The target is a bacterial Tim44-like domain-containing protein, of which the sequence here may represent a single domain. Its binding site spans a helical region, a set of strands bearing many hydrophobic side chains, and the adjoining loops. The binder is a 71-residue minibinder with two helices joined by a loop.

Target sequence: MRRDLDAYRHLLGDQLAREYEQHFAEMRQKGQINKLESIAVRAIEIIAAGSDGREDFVTLLLTANLLDYTVDDKSGELISGSMTTPVKFAEEWTWARSVGTQNWRLEGIKEA

Starting binder: MSSSSSSSRADRFELALKLGEFLTEVLSSIPSFGEPGSSEELIEELEAYAKILREIFSEILEEYEEEEEEE

Here is the predicted structure of the unmutated complex.
Amino acid sequence: MRRDLDAYRHLLGDQLAREYEQHFAEMRQKGQINKLESIAVRAIEIIAAGSDGREDFVTLLLTANLLDYTVDDKSGELISGSMTTPVKFAEEWTWARSVGTQNWRLEGIKEA
Amino acid sequence: MSSSSSSSRADRFELALKLGEFLTEVLSSIPSFGEPGSSEELIEELEAYAKILREIFSEILEEYEEEEEEE
Repeated sequence: MRRDLDAYRHLLGDQLAREYEQHFAEMRQKGQINKLESIAVRAIEIIAAGSDGREDFVTLLLTANLLDYTVDDKSGELISGSMTTPVKFAEEWTWARSVGTQNWRLEGIKEA
Repeated sequence: MSSSSSSSRADRFELALKLGEFLTEVLSSIPSFGEPGSSEELIEELEAYAKILREIFSEILEEYEEEEEEE
């Protein structure tokens, strides 16, 4: 498996980056891989946007159906979730950049 | 001691990151917001970018679901 997701880790604000790294360390320790597949994005809405003079912010509400499951990384056997029954996904993502830059970073994730 | 329950899966960081390259590419087309200001008028101006994101994500979904069965 490529490490494309690690290449995008710099898109995370400091707090979320720590949480992301902790999550992947735990999965590696367990020898488990989370998989998100058959992603059907149902809506993307901008629900907030603004600036405080130092940062510009945009909050997106994303809703989707997807397969969310975990497999053993050696055997490929299903550990949790379903490979066939989609679940609902709804989150609010807040992205921010410093005013005058294009360095957008994810600063918040909130479940809906 | 109260038990903590994990209500959020860090798998969703993976979705945000998978889509993040496309999101930030579109968001980087947005001009500076300028002065501190209201989000309502800004949201209306940004609707065109939301439309672009929806189109991009539709294409991504089609790539991920190319294993449609015909048999």

All structures and effects on binding described here are computed, not measured. Each mutant is made from, and compared with, the current lead, which is initially the starting binder.

S8A, in the binder's N-terminal loop, leaves predicted affinity essentially unchanged and is not kept. Serine only grazes target E111, and alanine only grazes target D68, so the hydroxyl appears to contribute little in this pose.

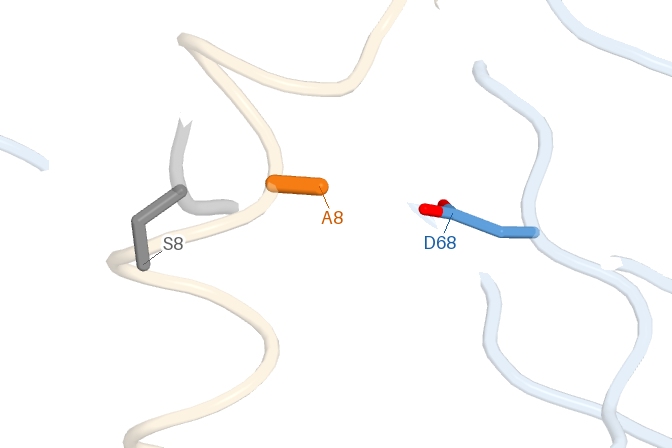
S8A near target D68, with the old side chain in gray, the new one in orange and target residues in blue. Throughout, dashed lines are the polar contacts of just the one model drawn; the text counts only contacts that most of the models share.

With L17V, in the first helix, predicted affinity decreases. Leucine packs against target Y8, L12 and Y20, whereas valine meets Y8 and L11. The shorter, β-branched side chain probably fills this hydrophobic patch less well, and binder L27 also loses its backbone hydrogen bond to target W104.

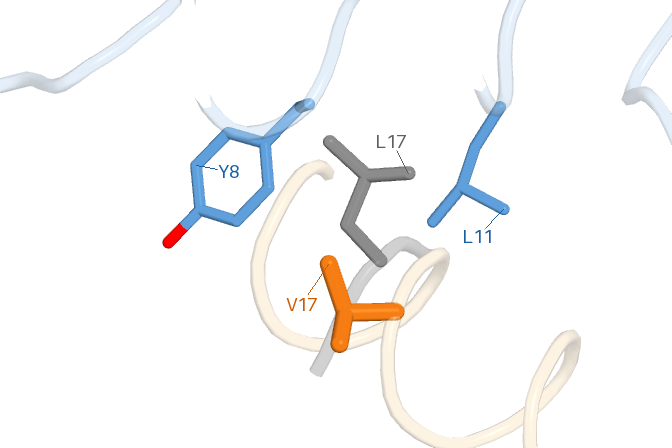
L17V with target Y8 and L11.

S28H, in the connecting loop, is disfavored by the calculation. Both residues pack against target Q102 and form a backbone hydrogen bond with it, so local contacts do not explain the result. Farther away, binder L17 and L23 lose contact with target Y20 and W93, respectively.

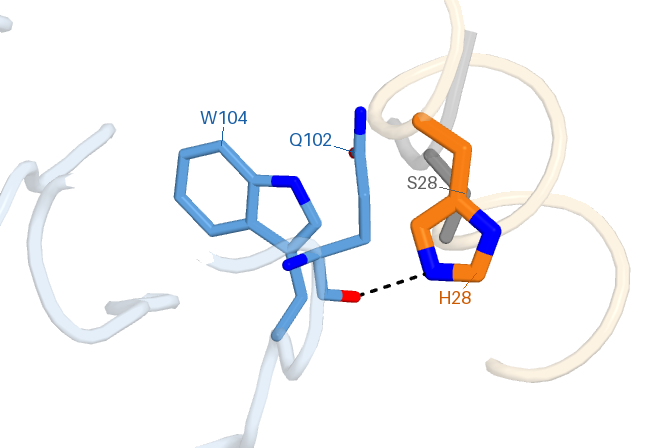
S28H with target Q102 and W104.

The loop mutant S39R is predicted to bind much more weakly. Serine lies at the fringe of target A49 and G50, and with arginine the binder cannot be placed reliably. A long, charged side chain may not be accommodated here, although the uncertain structure leaves the cause open.

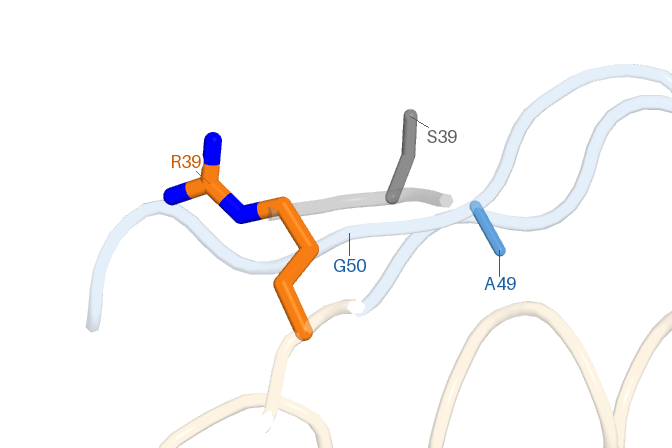
S39R laid onto the earlier pose, beside target A49 and G50.

R12M, in the first helix, increases predicted affinity and becomes the current lead. Arginine forms salt bridges with target E91 and E111. Methionine instead packs among target L36, L62, F89 and W93, suggesting that a flexible nonpolar chain in this cluster is worth more than the charge pairs. The pose also shifts: binder R9 gains packing on target L36 and a salt bridge to D68, and binder A10 reaches target F24.

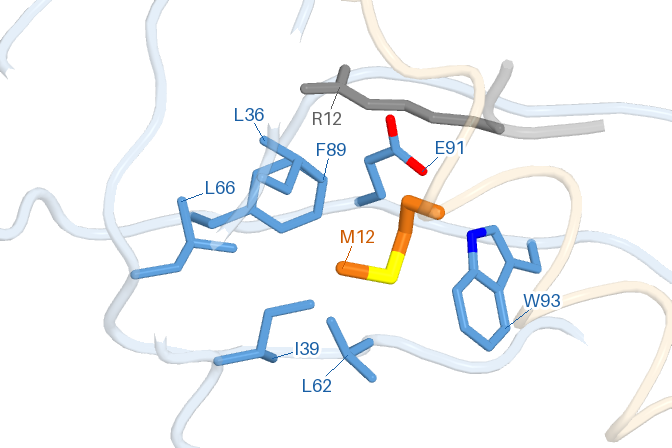
R12M among target L36, I39, L62, L66, F89, E91 and W93.

The calculation strongly disfavors L42F, in the second helix. Leucine rests on target A49, but phenylalanine finds no consistent partner, and binder R9 loses its contacts with target L36 and D68. The ring may be too bulky to sit where leucine does.

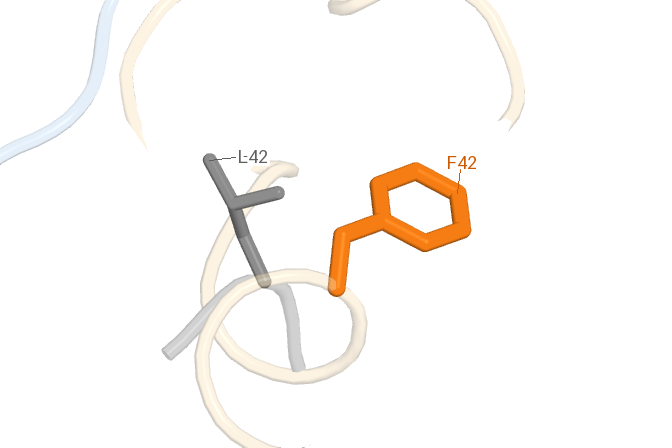
L42F, with no target residue close enough to be drawn.

Predicted affinity decreases sharply with F13Y, in the first helix. Phenylalanine packs against target L12, Y20, F24 and I109. Tyrosine retains Y20 and I109 and forms a hydrogen bond with target E19, but gives up L12 and F24. The hydroxyl seems to draw the ring toward a polar partner at the expense of hydrophobic burial.

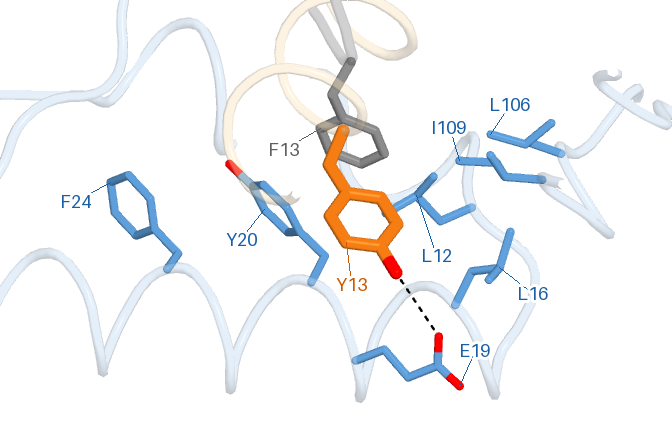
F13Y with target L12, L16, E19, Y20, F24, L106 and I109.

F57M, in the binder's second helix, is also predicted to bind far more weakly. The phenyl ring lies against target V41, I44, L62 and W93, while methionine only brushes V41 and I44 in a shifted pose. This part of the strand surface appears to need the breadth and rigidity of a ring.

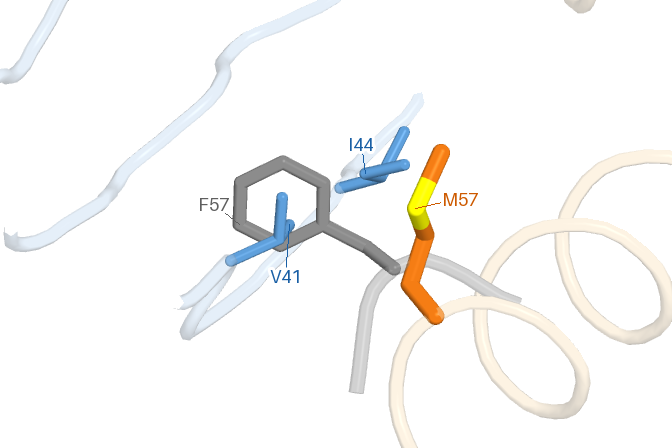
F57M with target V41 and I44.

M12L, in the first helix, is strongly disfavored by the calculation. Of methionine's target partners, L36, L62, F89 and W93, leucine keeps only F89 and adds E91. The salt bridge from binder R9 to target D68 is lost as well. Hydrophobicity alone is apparently insufficient, and methionine's unbranched reach may be what lets it enter the cluster.

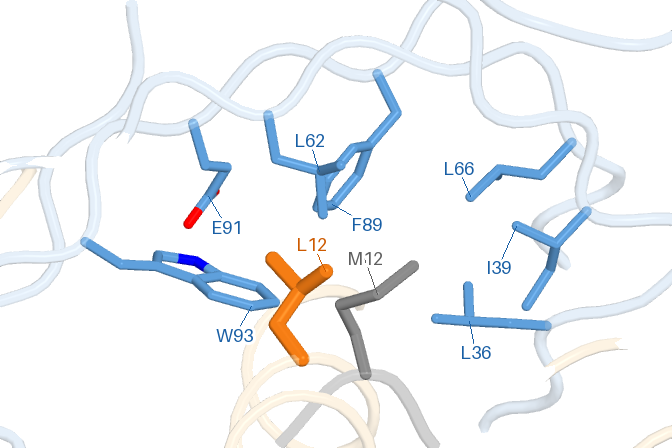
M12L among target L36, I39, L62, L66, F89, E91 and W93.

S2V, near the binder's N-terminus, makes no appreciable difference to predicted affinity and is not carried forward. Serine has only a marginal contact with target E111 and valine has no persistent one, as expected for a position outside the interface.

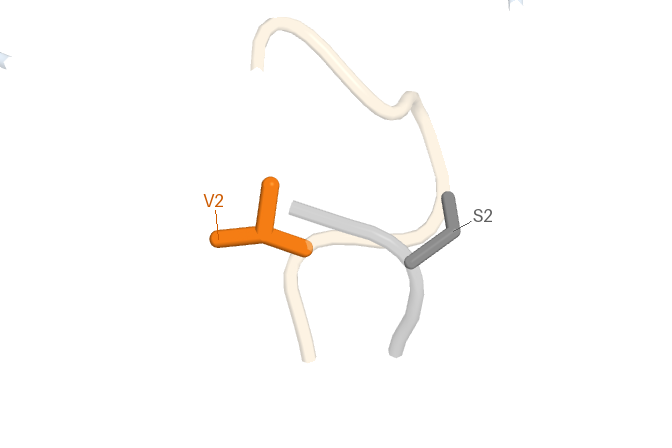
S2V, with no target residue within drawing range.

For S7M, in the N-terminal loop, predicted affinity decreases. Serine packs against target H23 and hydrogen-bonds to it through both backbone and side chain. Methionine moves to target L36 and F89 as the pose shifts, and binder R9 loses L36 and D68. The new packing probably does not repay the loss of a polar anchor on the target's helix.

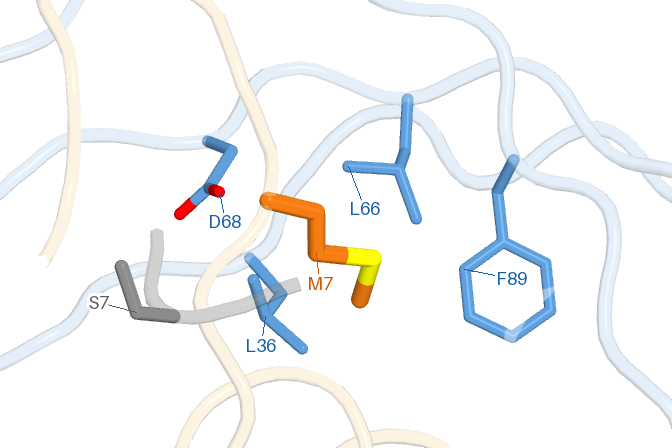
S7M with target L36, L66, D68 and F89.

The calculation is indifferent to S6A, in the same loop, and the current lead stands. Serine skims target Y20 and E111, while alanine packs on Y20. Neither this contact nor a new salt bridge between binder E14 and target R3 brings a net benefit.

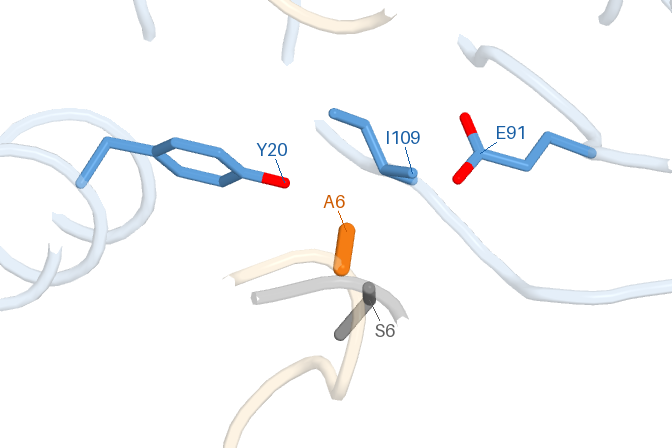
S6A with target Y20, E91 and I109.

L61K, in the second helix, causes a large decrease in predicted affinity. Leucine packs against target I39, whereas lysine lies against A40. The pose shifts, and binder M12 and F13 lose target L62 and F24, respectively. A charge is probably poorly suited to this nonpolar edge of the site.

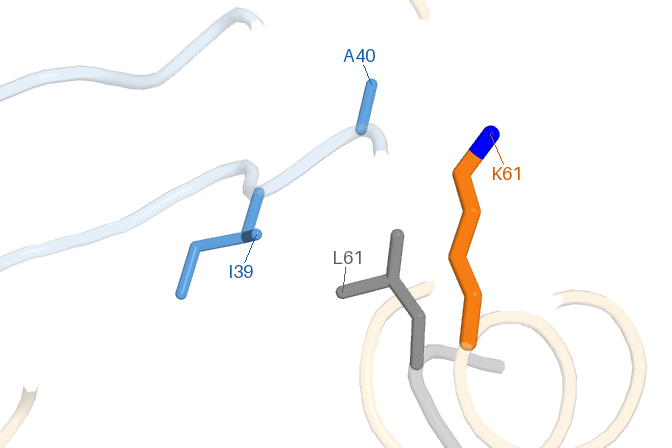
L61K with target I39 and A40.

The N-terminal loop mutant S7P is predicted to bind much more weakly. Serine's hydrogen bonds and packing with target H23 disappear, and proline makes no lasting contact in their place. Proline lacks both a hydroxyl and a backbone NH and restricts the chain, which again points to a need for hydrogen bonding here.

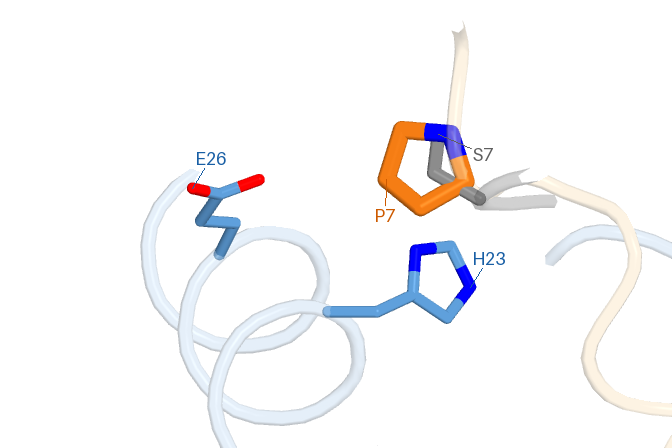
S7P with target H23 and E26.

F33L, in the connecting loop, is heavily disfavored by the calculation. Phenylalanine packs against target G50, D56, F57 and W104, with a backbone hydrogen bond to D56. Leucine yields no dependable model of the complex, suggesting that the flat ring helps seat the loop.

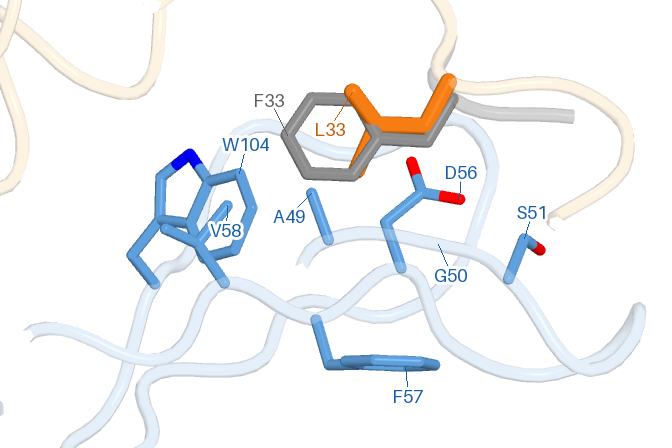
F33L with target A49, G50, S51, D56, F57, V58 and W104.

S7H, in the N-terminal loop, is predicted to bind more tightly and becomes the current lead, with R12M retained. Serine engages only target H23, whereas histidine hydrogen-bonds to target E19 and packs on E19, Y20 and H23. Neighboring binder S8 gains hydrogen bonds to target Y20 and E91 and packs on I109. The imidazole probably suits this site by combining a ring surface with the side-chain hydrogen bonding that methionine and proline fail to provide.

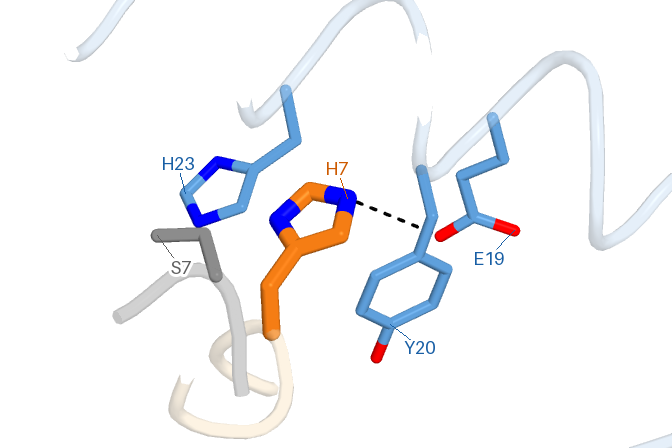
S7H with target E19, Y20 and H23.

With E67P, late in the second helix, predicted affinity decreases steeply. Neither residue holds a contact with the target, so the effect appears indirect. Proline may disturb the helix, though how this would reach the N-terminal loop is unclear. There, binder H7 and S8 lose their hydrogen bonds to target E19 and Y20, respectively.

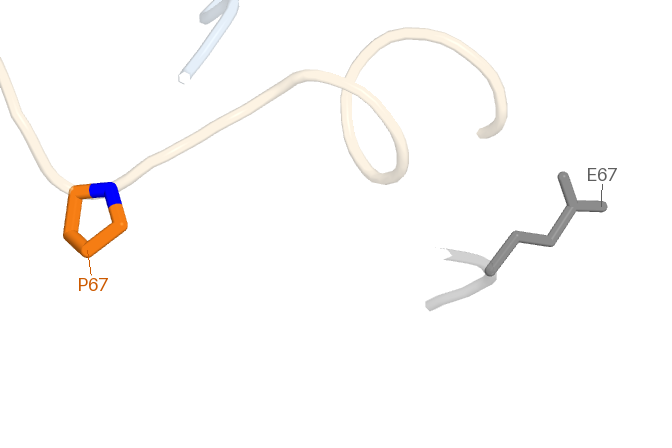
E67P, with no target residue near enough to be shown.

The calculation strongly disfavors L17M, in the first helix. Methionine keeps leucine's contacts with target Y8 and L12 and adds L11, W95 and L106. However, binder K18 loses target Y8, and binder H7 loses its hydrogen bond to target E19. Taken with L17V, this suggests that leucine's shape positions the helix better than either a shorter or a longer chain.

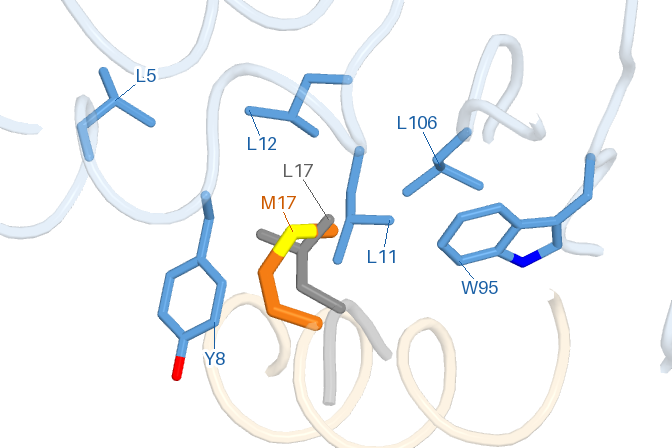
L17M with target L5, Y8, L11, L12, W95 and L106.

F33L, now made in the connecting loop of the lead carrying S7H, is again predicted to bind far more weakly. Phenylalanine has the same target partners as before, G50, D56, F57 and W104, and leucine once more leaves the binder's placement uncertain. The added N-terminal contacts do not appear to compensate for the missing ring.

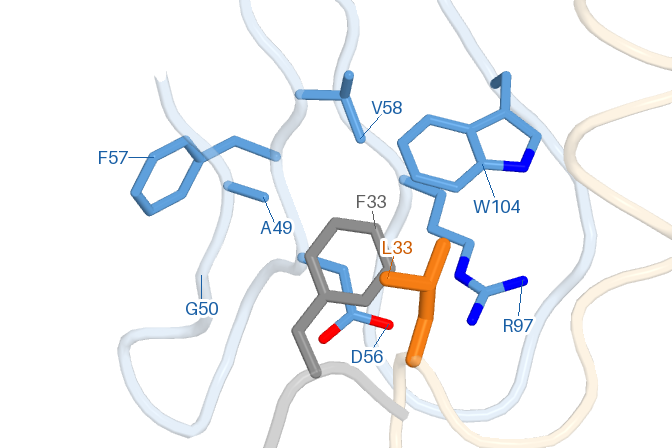
F33L with target A49, G50, D56, F57, V58, R97 and W104.

The best design overall carries R12M and S7H. It is predicted to bind much more tightly than the starting binder, and its interface is modelled with confidence.

Final binder: MSSSSSHSRADMFELALKLGEFLTEVLSSIPSFGEPGSSEELIEELEAYAKILREIFSEILEEYEEEEEEE

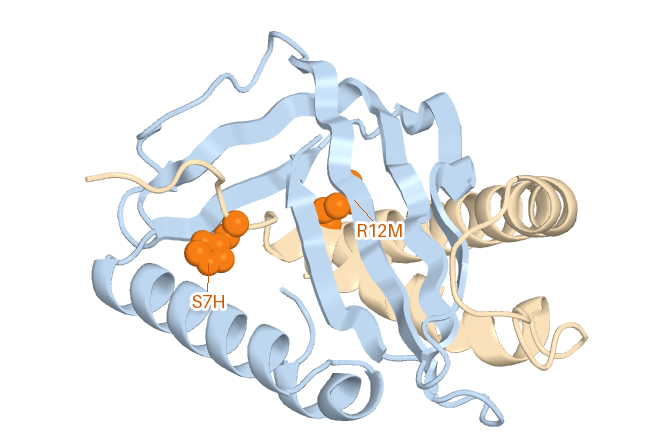
The final complex, with the target in pale blue, the binder in pale orange and the side chains that differ from the start as orange spheres.

The predictions favor a hydrophobic interface with closely matched side-chain shapes. In the binder's first helix, this means methionine at position 12 for the target cluster of L36, L62, F89 and W93, phenylalanine at 13 against target L12, Y20, F24 and I109, and leucine at 17 against target Y8 and L12. Phenylalanine is also preferred at binder position 33, by target G50, D56, F57 and W104, and at binder position 57, over target V41, I44 and W93. Leucines at binder positions 42 and 61 cover target A49 and I39. At the polar rim, binder position 7 does best with histidine, which can both pack and hydrogen-bond where target E19, Y20 and H23 meet. The salt bridge from binder R9 to target D68 accompanies both favored mutants, although its contribution is not tested separately.

The predictions argue against removing the binder's rings at 33 and 57, adding a hydroxyl at 13 or bulk at 42, placing long cationic side chains at 39 or 61, and introducing histidine at 28, methionine at 7, or proline at 7 or 67. Even conservative hydrophobic exchanges at 12 and 17 lower predicted affinity. Binder positions 2, 6 and 8 tolerate the small nonpolar residues tried, but those mutations precede S7H, and S6 and S8 both form hydrogen bonds to the target in the final model.